Interviewer: The target is small ribosomal subunit protein uS15 from Cutibacterium acnes: MDAAEKKKIIEEYATHPGDTGSPDVQVAILTKRIAELTEHLKVHKGDHHSRRGLMLMVGQRRRLLNYIAKNDIEHYRELIARLGLRR

The starting nanobody, numbered sequentially along its chain, is: AVQLQASGGGFVQPGGSLRLSCAASGFISNIEYVGWFRQAPGKEREFVSYIRLSKDSGYYEDSVKGRFTISRDNSKNTVYLQMNSLRAEDTATYYCAATVRITGSRFYRIYWGQGTQVTVSS

A model of the two together, with the target as the first chain:
């Protein structure tokens, strides 16, 4: 994921002006990185270092999503729908 | 849609003051935040300040705290950035942006105004 793509995601999921690190933004960035690494691993099936990285990112995203859901369940539902994630 | 018009830029000596205005028009009922950003030549656009309209409270990037004050005029749908004690490093194109809640959603859309030039030079 390049800098221009990351900036677009940040602007799309920002919750206030200047937001670069809210849980919403972090989840959106992780979701893009997880998708890219998943496609990479379809081609590089023996890349165990990248597979470990994928598992760590999935765990991080899960913790952030749990935090978001605890604070505002309706926002969480809308966020996962927008990102195409399971409920 | 929301249209934003930024104005009030100009030339000023170090230590001087300027007041920028950001006038909003169009579908303005869902604006929750108005912010100011700036971009100097050869640098990335950086956050300066925002105001949350419901609380009339401002938030500032560290380098401008104590020198800049963000405020609003409800009757004119206008947000101001009062810039005092200006320095050469404050020279930039300043942009205002509105964060608008999407109707029926917990998500936002950002609308950007045209830039206004601020030049601080002796």
């Amino acid at each position: 994921m390049d800098a221009a793509e990351k900036k677009k995601i940040i602007e799309e999921y920002a919750t206030h002006p200047g937001d670069t690190g809210s849980p919403d933004v972090q989840v959106a960035i992780l979701t893009k990185r997880i998708a890219e690494l998943t496609e990479h691993l379809k081609v590089h099936k023996g890349d165990h270092h990248s597979r470990r990285g994928l598992m760590l990112m999935v765990g991080q995203r899960r913790r952030l999503l749990n935090y978001i859901a605890k604070n505002d369940i309706e926002h969480y539902r809308e966020l996962i729908a927008r990102l195409g994630l399971r409920r | 849609a929301v249209q934003l018009q930024a104005s009030g830029g100009g030339f000023v000596q170090p230590g001087g003051s300027l007041r920028l205005s950001c006038a909003a028009s169009g579908f303005i009922s869902n604006i929750e935040y108005v912010g100011w950003f700036r971009q100097a030549p050869g640098k990335e656009r950086e956050f300066v300040s925002y105001i949350r309209l419901s609380k009339d409270s401002g938030y500032y990037e560290d380098s401008v705290k104590g020198r800049f004050t963000i405020s609003r005029d409800n009757s004119k749908n206008t947000v101001y950035l009062q810039m005092n004690s200006l320095r050469a490093e404050d020279t930039a194109t300043y942009y205002c942006a509105a964060t608008v809640r999407i109707t029926g959603s917990r998500f936002y859309r950002i609308y950007w105004g045209q830039g206004t030039q601020v030049t601080v030079s002796s």

Designer: The structures and binding effects, however plausible, are all computed predictions rather than measurements.

Interviewer: What do Ser105→Thr and Tyr108→His do in the nanobody's CDR3 loop?

Designer: The starting design has no reliable placement on the target, so the old contacts are unknown. The pair is predicted to boost binding slightly, making this variant the current lead. Thr105 grazes target Glu78, and His108 grazes target Glu12, Ala14 and Thr15. Such faint contacts explain little.

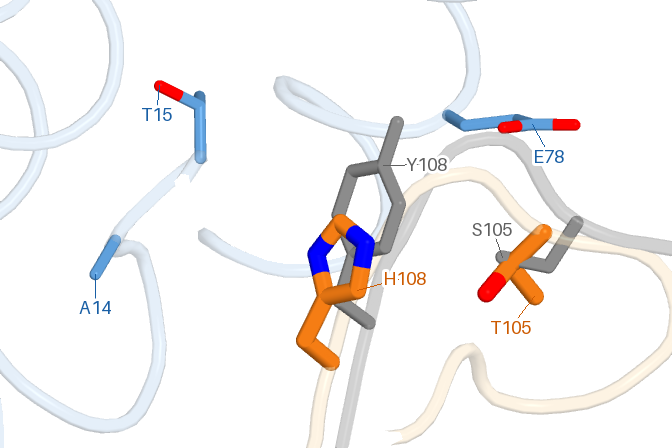
Ser105→Thr and Tyr108→His near target Ala14, Thr15 and Glu78, with old side chains gray, new ones orange and target residues blue. The close-ups each come from a single predicted structure, whose polar contacts are dashed; the description keeps to bonds found in a majority of the models.

Interviewer: What about Ile102→Lys, Arg106→Tyr and Phe107→Glu in the same loop?

Designer: Ile102 brushes target Arg82, while Arg106 forms a salt bridge with target Asp72 and rests against His75. Phe107 nestles among the target's helical residues Tyr13, His75, Glu78, Leu79 and Arg82. The variant greatly underperforms the current lead in silico and cannot be placed reliably. Losing both the salt bridge and the aromatic packing may be responsible.

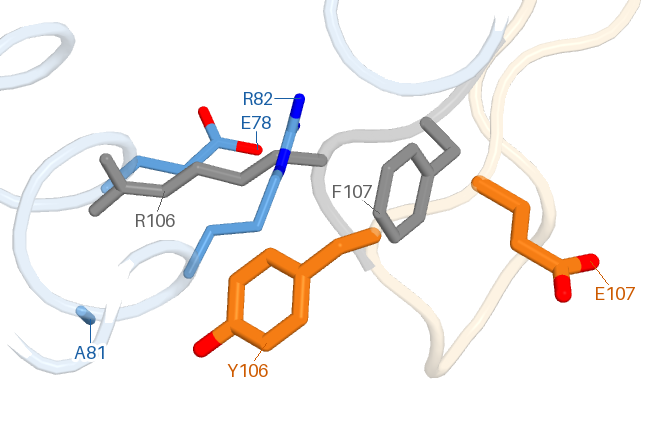
Arg106→Tyr and Phe107→Glu near target Glu78, Ala81 and Arg82, with the old binder laid onto the new pose.

Interviewer: And Phe107→Gln alone?

Designer: This takes the ring out of that same helical patch and is predicted to weaken binding. Again, no dependable pose emerges. A flexible, polar amide probably cannot replace a broad hydrophobic surface there.

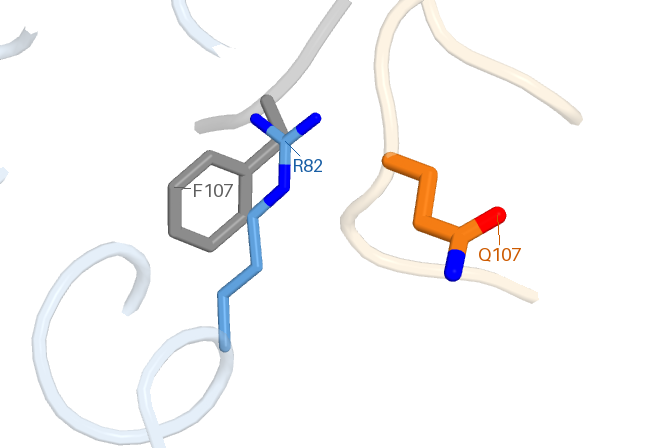
Phe107→Gln near target Arg82, with the old binder laid onto the new pose.

Interviewer: How do Thr99→Tyr, His108→Leu and Arg109→Ser fare, all in CDR3?

Designer: Thr99 only just reaches target Pro17, His108 skims target Glu12, Ala14 and Thr15, and Arg109 has no lasting contact. Together the mutations are predicted to strengthen binding greatly, and all three enter the current lead. Tyr99 lies against His16 and Pro17 in a target loop, Leu108 sits against target Thr15, and Ser109 stays unengaged. Better coverage of that loop probably helps, since aromatic rings pair well with proline and histidine, but no single mutation can take the credit.

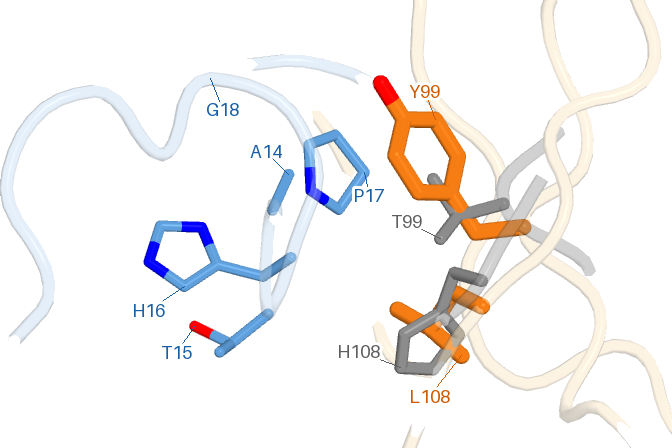
Thr99→Tyr and His108→Leu beside target Ala14 through Gly18.

Interviewer: What happens with Tyr33→Asn in CDR1, Tyr50→Phe in CDR2 and Arg106→Lys?

Designer: Both tyrosines contact target His16 and Pro17, and Tyr33 also hydrogen-bonds to the target's Thr15 backbone. Arg106 engages target Asp72 and His75. Predicted binding is about unchanged, so the current lead stays. Phe50 and Lys106 preserve their predecessors' contacts, while Asn33 keeps only Pro17. This suggests that a ring at 50 and a positive charge at 106 can do those jobs, and that position 33 has some latitude.

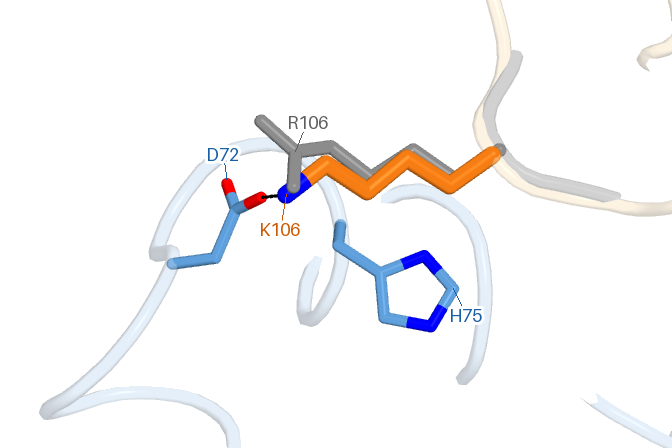
Arg106→Lys beside target Asp72 and His75.

Interviewer: What does Leu108→Gln do?

Designer: Leu108 rests on target Thr15, and the swap is predicted to diminish binding. Gln108 merely brushes target Ala14, Thr15 and His16, although binder Arg45 gains packing and a backbone hydrogen bond with target Lys7. Leucine's nonpolar surface may suit threonine's methyl group better than an amide does.

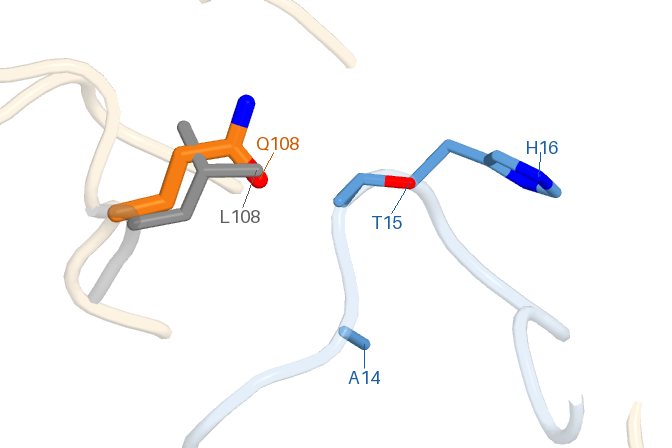
Leu108→Gln beside target Ala14, Thr15 and His16.

Interviewer: And Tyr99→Asn with Phe107→Leu?

Designer: Tyr99 covers target His16 and Pro17, and Phe107 fills the helical patch. In silico, this variant underperforms by a wide margin. Asn99 retains only target Pro17, and Leu107 only target Glu78 and Arg82. Elsewhere, contacts with target Lys7 and Arg82 appear, while packing against His75 and Glu11 is lost. Removing a ring from both patches probably outweighs the gains.

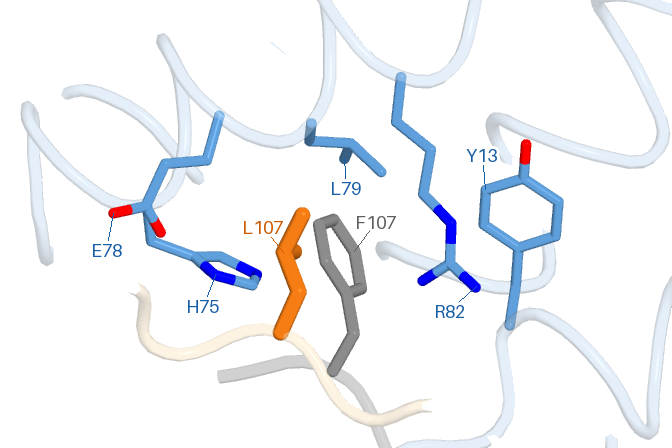
Phe107→Leu among target Tyr13, His75, Glu78, Leu79 and Arg82.

Interviewer: How about Arg106→Asn with Phe107→Met?

Designer: Arg106 pairs with target Asp72 and touches His75, next to Phe107 in the helical patch. These mutations are predicted to weaken binding sharply. Asn106 hydrogen-bonds to target His75 and makes a backbone hydrogen bond with Glu78, but the salt bridge is gone. Met107 reaches only target Tyr13 and Arg82. The new hydrogen bonds apparently cannot repay the combined losses.

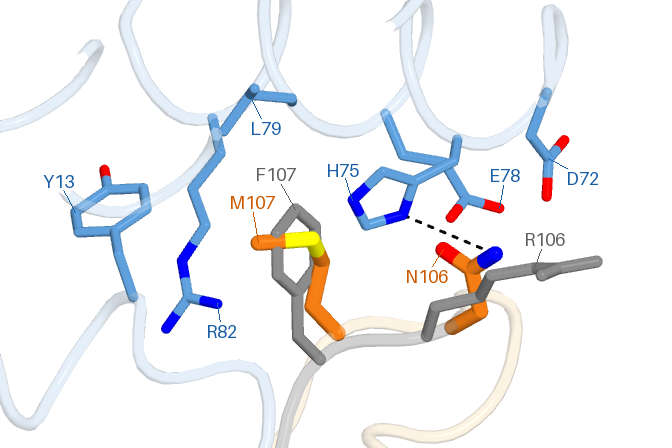
Arg106→Asn and Phe107→Met among target Tyr13, Asp72, His75, Glu78, Leu79 and Arg82.

Interviewer: What comes of Leu108→Asn?

Designer: It replaces the leucine lying against target Thr15, and the variant underperforms in silico. Asn108 only skims target Glu12 and Thr15, and binder Tyr99 loses contact with target His16. With both amides faring worse, this position seems to prefer a nonpolar side chain.

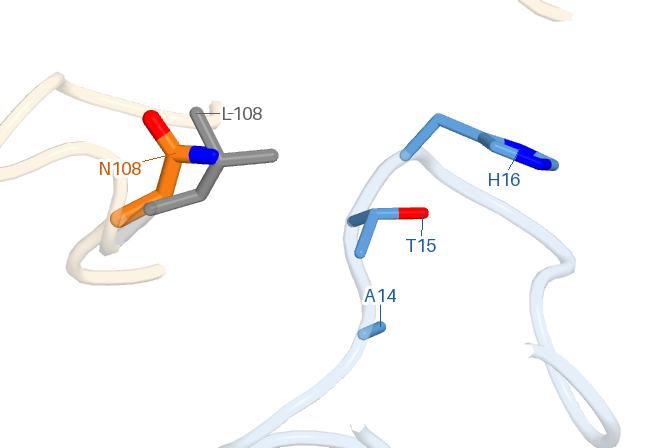
Leu108→Asn beside target Ala14, Thr15 and His16.

Interviewer: And Ile110→Val, further along CDR3?

Designer: Ile110 leans on target Glu11. The mutation is predicted to boost binding slightly and joins the current lead. Val110 keeps that contact, and the binder's framework Trp112 gains a hydrogen bond to the same glutamate. The smaller side chain may leave room for that bond.

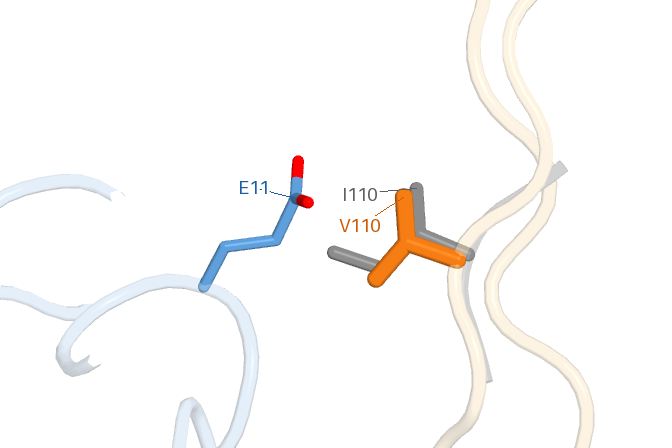
Ile110→Val beside target Glu11.

Interviewer: What about Tyr99→Leu and Thr105→Lys?

Designer: Tyr99 lies against target His16 and Pro17, and Thr105 now sits against target Glu78. The pair is predicted to diminish binding greatly, leaving no trustworthy pose. Losing the ring is a plausible cause, but the long lysine could contribute too.

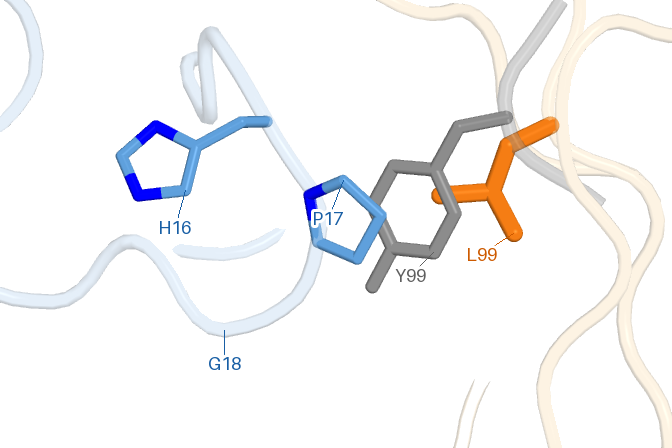
Tyr99→Leu near target His16, Pro17 and Gly18.

Interviewer: How does Asp56→Asn in CDR2 fare?

Designer: Asp56 makes no persistent contact with the target. Predicted binding stays about the same, and the mutation is not kept. Asn56 is equally uninvolved, which probably explains why the charge matters little.

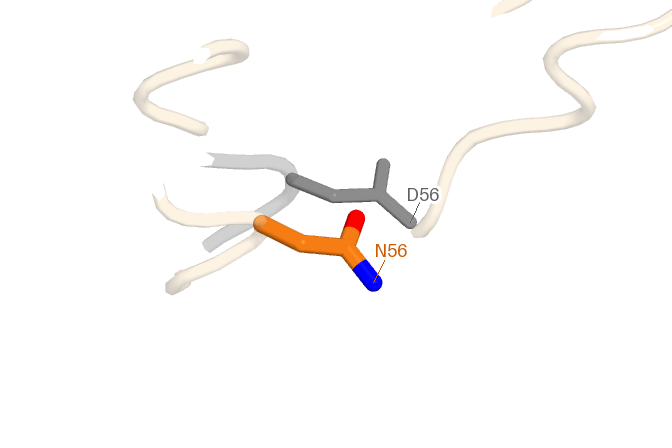
Asp56→Asn, with no target residue close enough to be drawn.

Interviewer: What do Tyr99→Phe, Gly104→Arg and Phe107→Leu do together?

Designer: Tyr99 covers target His16 and Pro17, CDR3's Gly104 grazes target Glu78, and Phe107 contacts target His75, Glu78, Leu79 and Arg82. The variant heavily underperforms in silico. Yet Phe99 and Leu107 keep those partners, and Leu107 adds a backbone hydrogen bond with His75. Arg104 finds no stable partner. Other contacts come and go, with binder Glu44 losing its salt bridge to target Lys7 and binder Arg45 gaining one to target Glu11. The contacts don't clearly explain so large a drop.

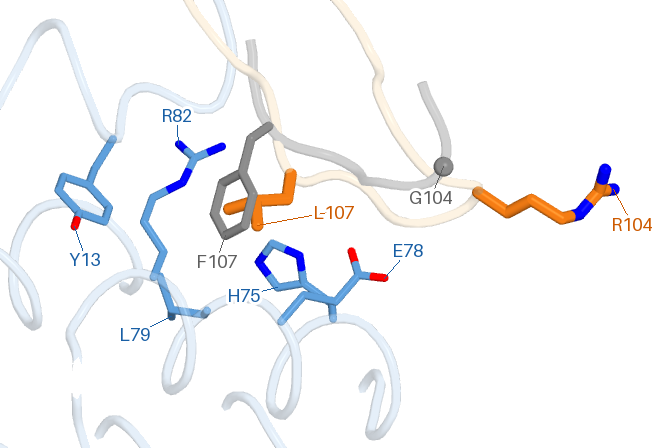
Gly104→Arg and Phe107→Leu with target Tyr13, His75, Glu78, Leu79 and Arg82.

Interviewer: And Gly104→Tyr with Phe107→Asn?

Designer: Gly104 lightly touches target Glu78, part of the patch Phe107 occupies. The combination is predicted to weaken binding greatly. Tyr104 still only grazes Glu78, and Asn107 holds just target Arg82, through packing and a hydrogen bond. Backbone hydrogen bonds with target Glu78 appear, but binder Val110 loses its packing and Trp112 its hydrogen bond with target Glu11. A small polar residue at 107 probably leaves the patch poorly covered, though its effect isn't isolated.

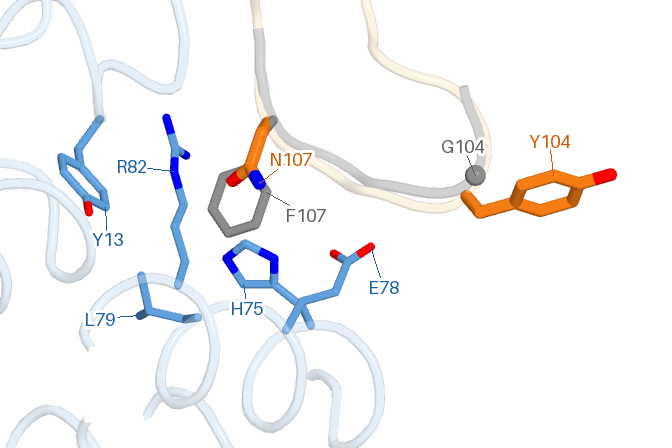
Gly104→Tyr and Phe107→Asn with target Tyr13, His75, Glu78, Leu79 and Arg82.

Interviewer: What happens with Tyr50→Leu?

Designer: Tyr50 rests against target His16 and Pro17. This mutation alone is predicted to diminish binding steeply, and the binder's placement becomes uncertain. Since phenylalanine is tolerated here in an earlier combination, the flat ring probably matters more than the hydroxyl.

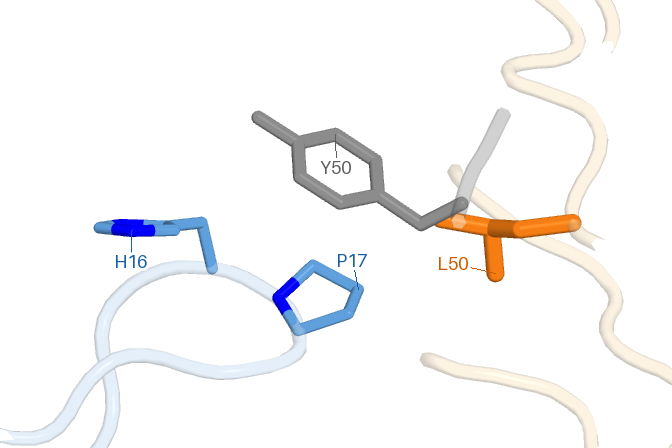
Tyr50→Leu near target His16 and Pro17.

Interviewer: Which design comes out best overall?

Designer: The current lead, which far outperforms the start in silico and has a confidently modelled interface. Relative to the start, it carries Thr99→Tyr, Ser105→Thr, Tyr108→Leu, Arg109→Ser and Ile110→Val: AVQLQASGGGFVQPGGSLRLSCAASGFISNIEYVGWFRQAPGKEREFVSYIRLSKDSGYYEDSVKGRFTISRDNSKNTVYLQMNSLRAEDTATYYCAAYVRITGTRFLSVYWGQGTQVTVSS

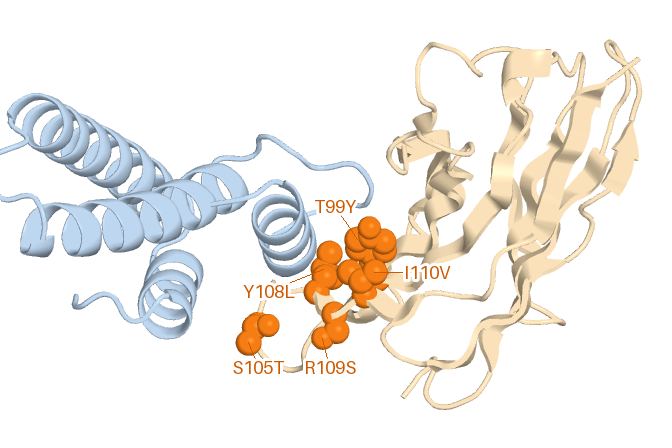
The whole final complex, with the target pale blue, the binder pale orange and side chains that differ from the start as orange spheres.

Interviewer: So what does this target want from a binder?

Designer: The predictions favor aromatic rings on two patches. Around the target's His16 and Pro17 loop, binder Tyr50 and Tyr99 gather with Tyr33, Phe37 and Phe47, while nonpolar Leu108 covers target Thr15. Against target His75, Glu78, Leu79 and Arg82, they favor binder Phe107, supported by Thr105 and a positive side chain at 106 facing target Asp72. Binder Val110 and Trp112 meet target Glu11, and binder Glu44 pairs with target Lys7.

They argue against amides at binder position 108, leucine at 50 and, less certainly, losing the ring at 99. They also disfavor replacing Phe107, since every variant that does so underperforms in silico, even when it gains hydrogen bonds.